Side-chain requirements of a minibinder for a DUF5071 protein

The target is a DUF5071 domain-containing protein from Mucilaginibacter pineti: MTHYTDIKELIPKHKHDQKVIADLKKLSFEQLKPIIPELLEWMQDMNWPIGRPIADILKPFADKIIPEIIEILRTNDGMWELWILINLARDTTDPTLLSEIERIAKFPSKMEIEDEVNLEAIAILNGDYK

The starting design is a 74-residue minibinder: MDDEDSESKRRRREEDKNMTEEDFEEKLRNLLEQFIEHLKEDPKNPEDVLKIYEKQYEDLYERFKEAQKQKEKQ

Here is the predicted structure of the unmutated complex.
Amino acid sequence: MTHYTDIKELIPKHKHDQKVIADLKKLSFEQLKPIIPELLEWMQDMNWPIGRPIADILKPFADKIIPEIIEILRTNDGMWELWILINLARDTTDPTLLSEIERIAKFPSKMEIEDEVNLEAIAILNGDYK
Amino acid sequence: MDDEDSESKRRRREEDKNMTEEDFEEKLRNLLEQFIEHLKEDPKNPEDVLKIYEKQYEDLYERFKEAQKQKEKQ
């Protein structure tokens, strides 16, 4: 069992850092936990090449990172909020996250309207992805 | 206050300052792939999906144009 490899070395260093992706895929949630915020930052633009691989790594653990997801939904960064909703929030049953999705659907900020985040939130609440 | 970028937008702004044509083409391909996948996932609201991805394209194109203007000033 690897223990204290320096987990910070597995934070991707640039948008094409595919080598660390292979190593990240091997980790348990407990091993990933200290760098979850940094991994979520790579979802700020899902058009970066490592965006999809990182989202795929995090998606099975979405129910374990609800506070981190909610914090992003409160940043007023419409693009980041949009990508987080699309990739990590569609299947949620967590009542706190559903409440934040409801807020976006009913009372979106200016930035959330400009990036159409409210349309994604409405689709989630309507069950369009189920 | 209204013009204040979030911390995450500032990171994307820094990444986009040097966006080359190759970077733009890469991002555009990824955006189109995500658009096609999203249309399949939400067949009830294709017009809403189009609005989401049109905005993403418009933002991407404007960021590319801004990066090209900065190169021309050098």

The site on the target combines an aromatic and aliphatic surface, including Trp42, Trp48, Leu82 and Trp83, with polar residues such as Lys15, Asn47, Asp77 and Arg90. The binder meets it with helices 2, 3 and 4 and adjoining loops. Every statement about binding derives from prediction, and the structures too are computed rather than measured. Each trial mutates the running best, initially the starting design.

Trial 1. The mutation p.His38Gln replaces a helix 3 histidine that lies against target Ile86 and Tyr129 and hydrogen-bonds to target Arg90, Glu120 and Tyr129. It merits attention because it is predicted to impair binding severely. Glutamine retains only the bond to Arg90, which suggests that the ring supplies a combination of shape and polar groups that an amide cannot match.

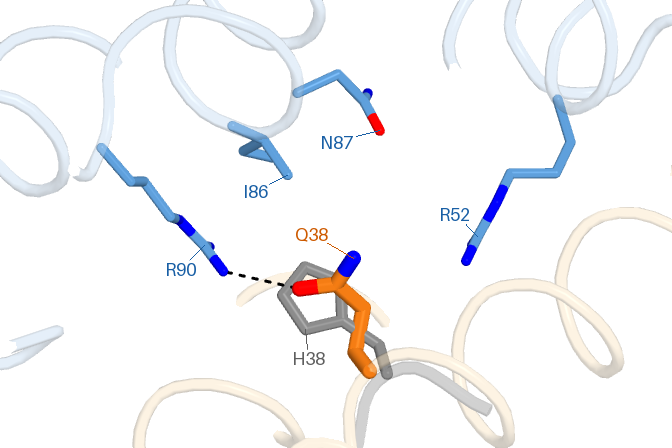
Binder p.His38Gln near target Arg52, Ile86 and Arg90, with the old binder laid onto the new pose (old side chain gray, new orange, target blue). Only one of the repeated predictions is pictured each time, with dashes for its possible hydrogen bonds; a bond that most other predictions lack is treated as absent in the text.

Trial 2. In helix 2, p.Arg12Leu removes an arginine that forms a salt bridge with target Asp77, bonds to the backbone of target Gln44 and touches target Asp45, Trp48 and Met79. Per the model, recognition probably suffers greatly. Leucine rests against target Trp42 and Trp48, and the binder shifts, so the arginine's polar contacts may help to position it.

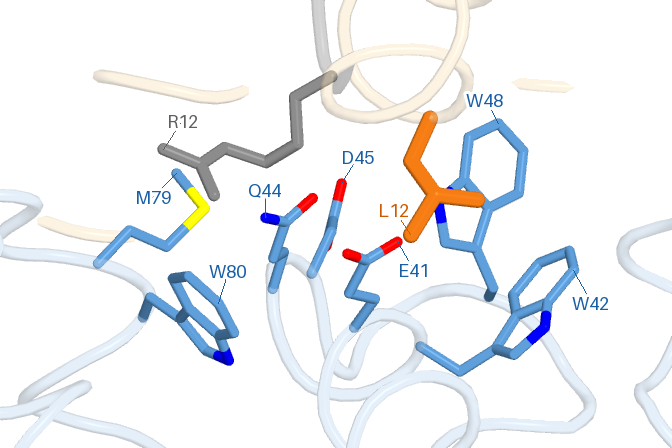
Binder p.Arg12Leu with target Trp42, Gln44, Asp45, Trp48 and Met79.

Trial 3. The mutation p.Glu26Asp shortens a helix 3 side chain that hydrogen-bonds to target His16 and lies against it and target Pro49. The computed call is that binding is down. Aspartate makes no persistent contact, presumably for lack of reach, although this need not be the cause of the decline.

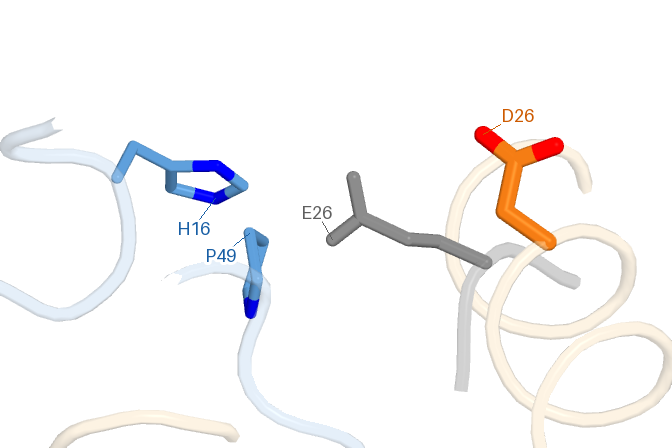
Binder p.Glu26Asp with target His16 and Pro49.

Trial 4. Further along helix 3, p.Glu41Ala removes a glutamate that pairs with target Arg90 and touches target Tyr129. The predicted verdict is improved binding, and the variant becomes the running best. Alanine keeps the tyrosine contact without the salt bridge. The contacts do not explain the gain, though alanine's preference for helices may contribute.

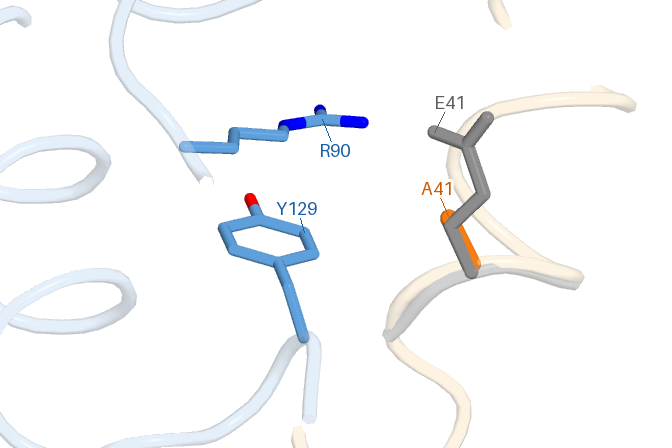
Binder p.Glu41Ala with target Arg90 and Tyr129.

Trial 5. The mutation p.Pro43Lys alters a binder loop residue that has no lasting contact with the target. The expectation is that it weakens binding. Lysine likewise finds no partner, while binder Lys44 now meets target Asp128. One possible reason is that the rigid proline helps shape the loop between helices 3 and 4.

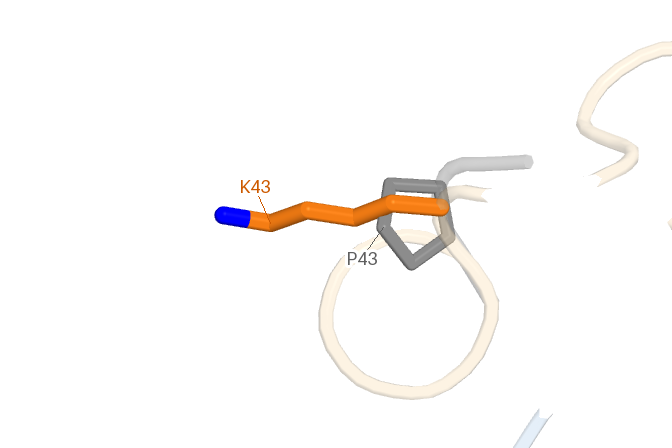
Binder p.Pro43Lys, with no target residue near enough to be drawn.

Trial 6. In helix 3, p.Gln34Asn shortens a residue that touches target Met46 and Trp83 and hydrogen-bonds to target Asn47 and the Met46 backbone. It is of interest because modelled binding declines. Asparagine preserves those bonds and adds another to target Arg52, but loses the close packing, and binder Leu31 also parts from Trp83. Nonpolar contact appears to matter more here than additional hydrogen bonding.

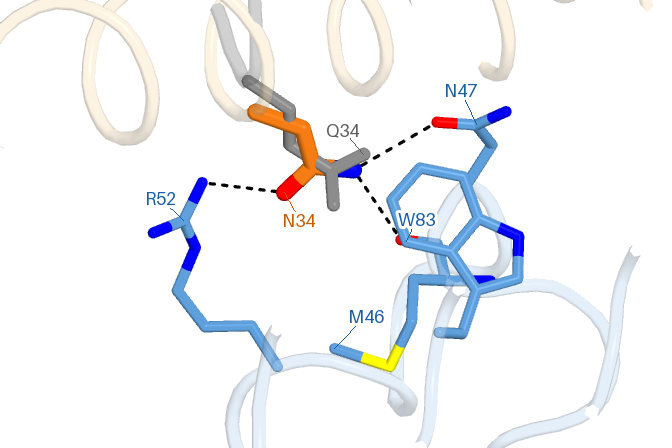
Binder p.Gln34Asn with target Met46, Asn47, Arg52 and Trp83.

Trial 7. The mutation p.Glu15Lys reverses the charge of a helix 2 residue that pairs with target Lys15 and lies against target Trp48. According to the model, recognition is probably much impaired. The variant cannot be placed reliably on the target. Repulsion between the lysines may contribute in this particular design, but no contacts are available to confirm it.

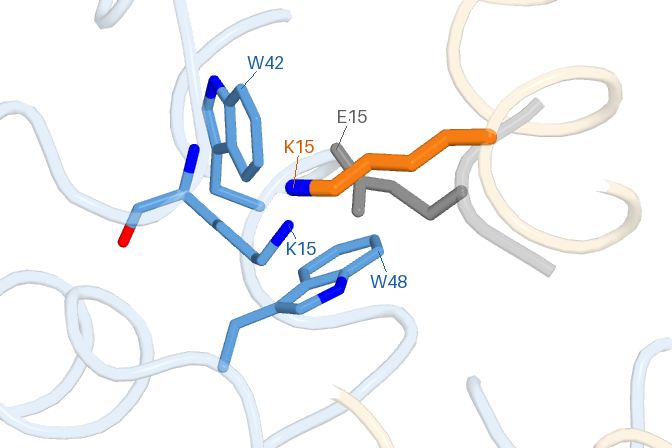
Binder p.Glu15Lys, laid onto the earlier design's pose, with target Lys15, Trp42 and Trp48.

Trial 8. In helix 4, p.Lys51Arg exchanges a lysine resting on target Glu116 and Leu119. The prediction here is that binding is down. Arginine only grazes Glu116, and the salt bridge from binder Glu37 to target Arg52 disappears. Since charge is conserved, the broader guanidinium group may simply fit less well.

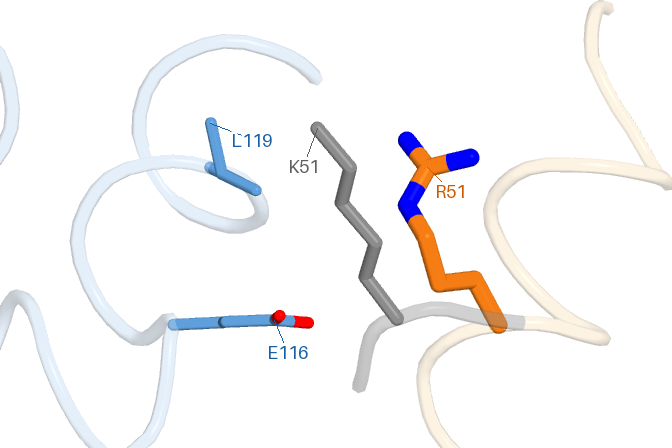
Binder p.Lys51Arg with target Glu116 and Leu119.

Trial 9. The mutation p.Glu26Asp recurs, now alongside binder Ala41, with the glutamate still engaging target His16 and Pro49. The computed verdict is worsened binding. Aspartate again holds no stable contact, reproducing the result of trial 3.

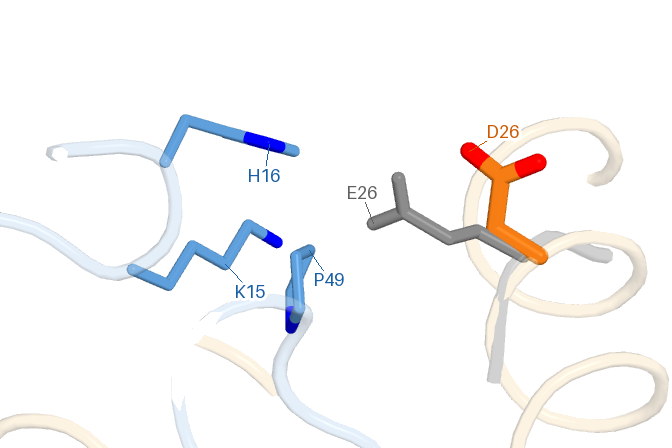
Binder p.Glu26Asp with target Lys15, His16 and Pro49.

Trial 10. In helix 4, p.Asp59Asn neutralizes a residue that touches target Met79 and sits near the like charge of target Asp115. Binding is expected to remain about the same, and the mutation is not kept. Asparagine only brushes these residues, so any relief of repulsion may be offset by looser packing.

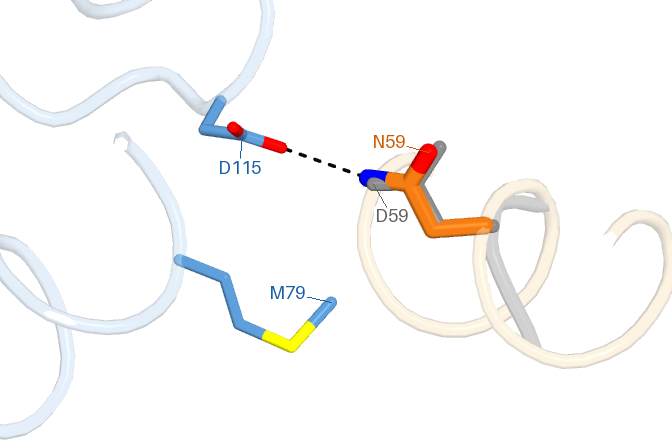
Binder p.Asp59Asn with target Met79 and Asp115.

Trial 11. The mutation p.Glu26Ile puts a branched hydrocarbon in place of the glutamate that contacts target His16 and Pro49. It deserves notice because predicted binding hardly moves, leaving the running best in place. Isoleucine has no regular partner, but binder Glu15 gains contacts with target Lys15 and Trp42, and binder Asp16 bonds to target Trp48. These may compensate, implying that the glutamate's own contacts are dispensable.

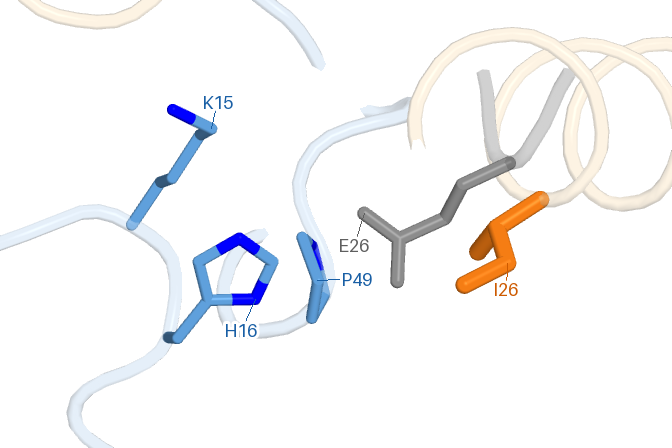
Binder p.Glu26Ile with target Lys15, His16 and Pro49.

Trial 12. In the loop before helix 4, p.Asn45Phe replaces an asparagine hydrogen-bonded to target Asp128. The model indicates a probable large loss of recognition. No dependable bound arrangement emerges. Phenylalanine cannot make that side-chain bond and its bulk may disturb the loop, though either explanation is tentative.

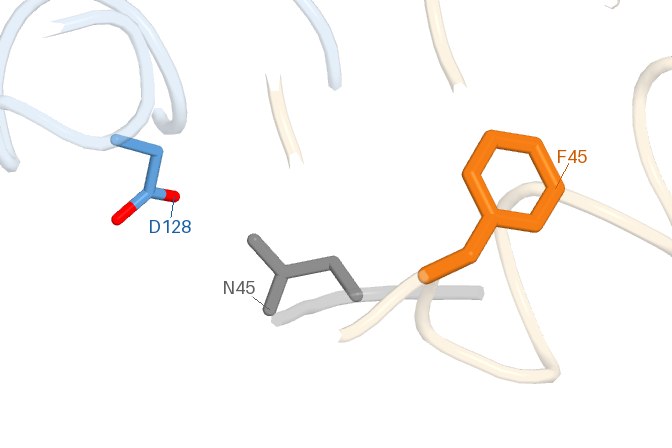
Binder p.Asn45Phe, laid onto the earlier design's pose, with target Asp128.

Trial 13. The mutation p.Glu26Gln keeps the length but removes the charge of the residue contacting target His16 and Pro49. The modelled call is that binding is sharply down. Glutamine sustains no contact, and binder Asp23 loses its salt bridge to target Lys15. Isoleucine incurs these same losses without penalty, so they do not by themselves explain the fall.

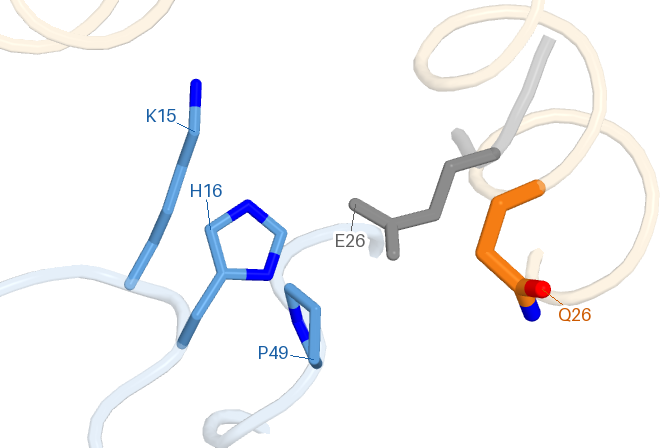
Binder p.Glu26Gln with target Lys15, His16 and Pro49.

Trial 14. In helix 3, p.Lys27Met replaces a lysine that forms a salt bridge with target Asp45 and touches target Asn47. The verdict from prediction is improved binding, and this variant, which retains Ala41, becomes the running best. Methionine lies against target Asn47 and Trp48, while binder Glu15 gains contacts with target His14 and Lys15. A flexible nonpolar chain plausibly suits the tryptophan surface better than a charged one.

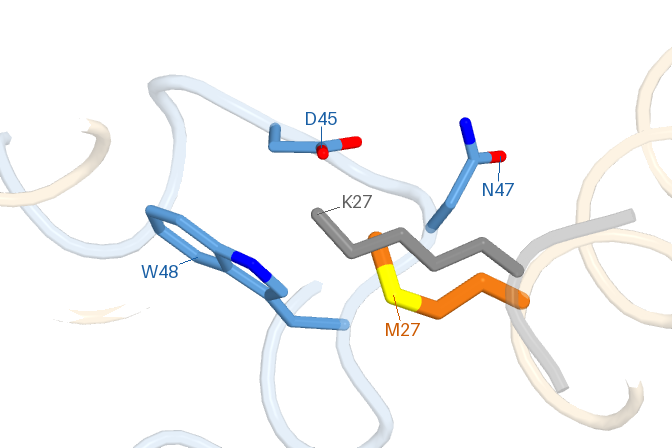
Binder p.Lys27Met with target Asp45, Asn47 and Trp48.

Trial 15. The mutation p.Glu15Lys returns alongside binder Met27. The glutamate now touches target His14, Trp42 and Trp48 and holds target Lys15 through a salt bridge and hydrogen bonds. Per the model, recognition probably stays intact, and the running best is unchanged. The new lysine keeps the tryptophan contacts and pairs with target Glu41. This alternative partner may absorb the charge reversal, though why it fails to do so in trial 7 is unclear.

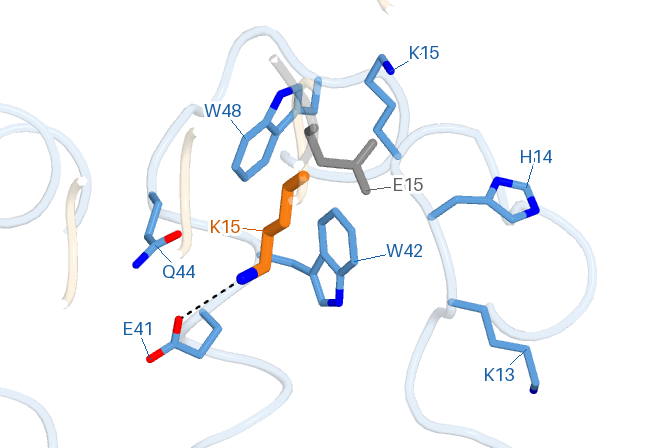
Binder p.Glu15Lys with target His14, Lys15, Glu41, Trp42 and Trp48.

Trial 16. In helix 3, p.Asn30Leu replaces a residue that rests against target Asn47 and bonds to its backbone. It is informative because computed binding is essentially unaltered, and it is not carried forward. Leucine maintains the packing without the hydrogen bond, suggesting that a similarly sized side chain suffices.

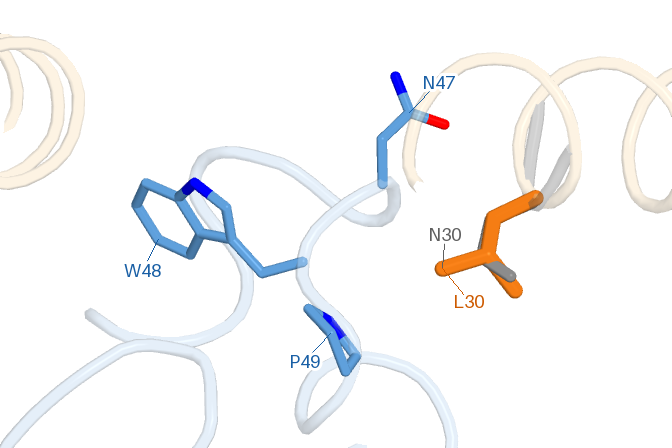
Binder p.Asn30Leu with target Asn47, Trp48 and Pro49.

Trial 17. In helix 4, p.Ile52Asp introduces a charge where isoleucine lies against target Leu82 and Glu116. The expectation is much weaker binding. Aspartate pairs instead with target Arg90, the binder shifts, and distant binder Ser8 loses contacts with target Gln44 and Trp80. A carboxylate is probably ill suited to a position flanked by a leucine and another acid.

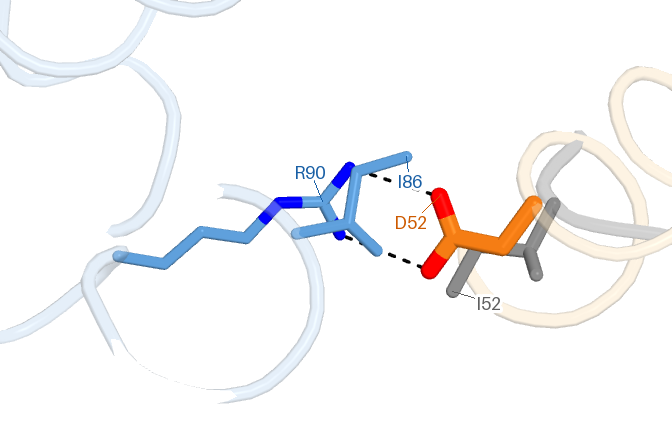
Binder p.Ile52Asp near target Ile86 and Arg90, with the old binder laid onto the new pose.

The best design overall is that of trial 14, combining p.Glu41Ala and p.Lys27Met. It is predicted to bind better than the starting design, and its interface is modelled with confidence.

Its sequence is: MDDEDSESKRRRREEDKNMTEEDFEEMLRNLLEQFIEHLKADPKNPEDVLKIYEKQYEDLYERFKEAQKQKEKQ

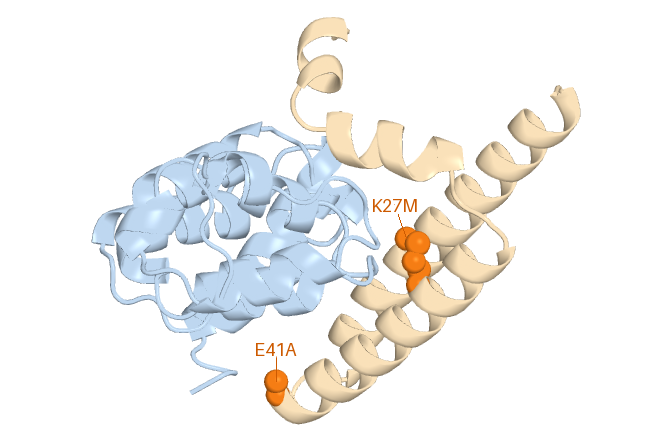
The final complex, with the target pale blue, the binder pale orange and the side chains that differ from the start as orange spheres.

The predictions favor a binder anchored by Arg12, reaching target Asp77 and Gln44, and by His38, set among target Ile86, Arg90, Glu120 and Tyr129. They also favor the full length of binder Gln34 against target Met46 and Trp83, nonpolar binder Ile52 against target Leu82, and binder Lys51 against target Leu119. In the binder loop, they prefer rigid Pro43 and hydrogen-bonding Asn45. Salt bridges are not uniformly valuable: binder Met27 beside target Trp48 and binder Ala41 beside target Tyr129 are each preferred to a charged residue that forms one.

Binder positions 30 and 59 are predicted to tolerate leucine and asparagine, respectively. Position 26 accepts glutamate or isoleucine but disfavors aspartate and especially glutamine, while glutamate is the safer choice at position 15, where tolerance of lysine depends on context. The predictions otherwise argue against removing the anchors' polar contacts, placing an acid at position 52 or a bulky aromatic at position 45, and assuming that a conservative substitution is harmless.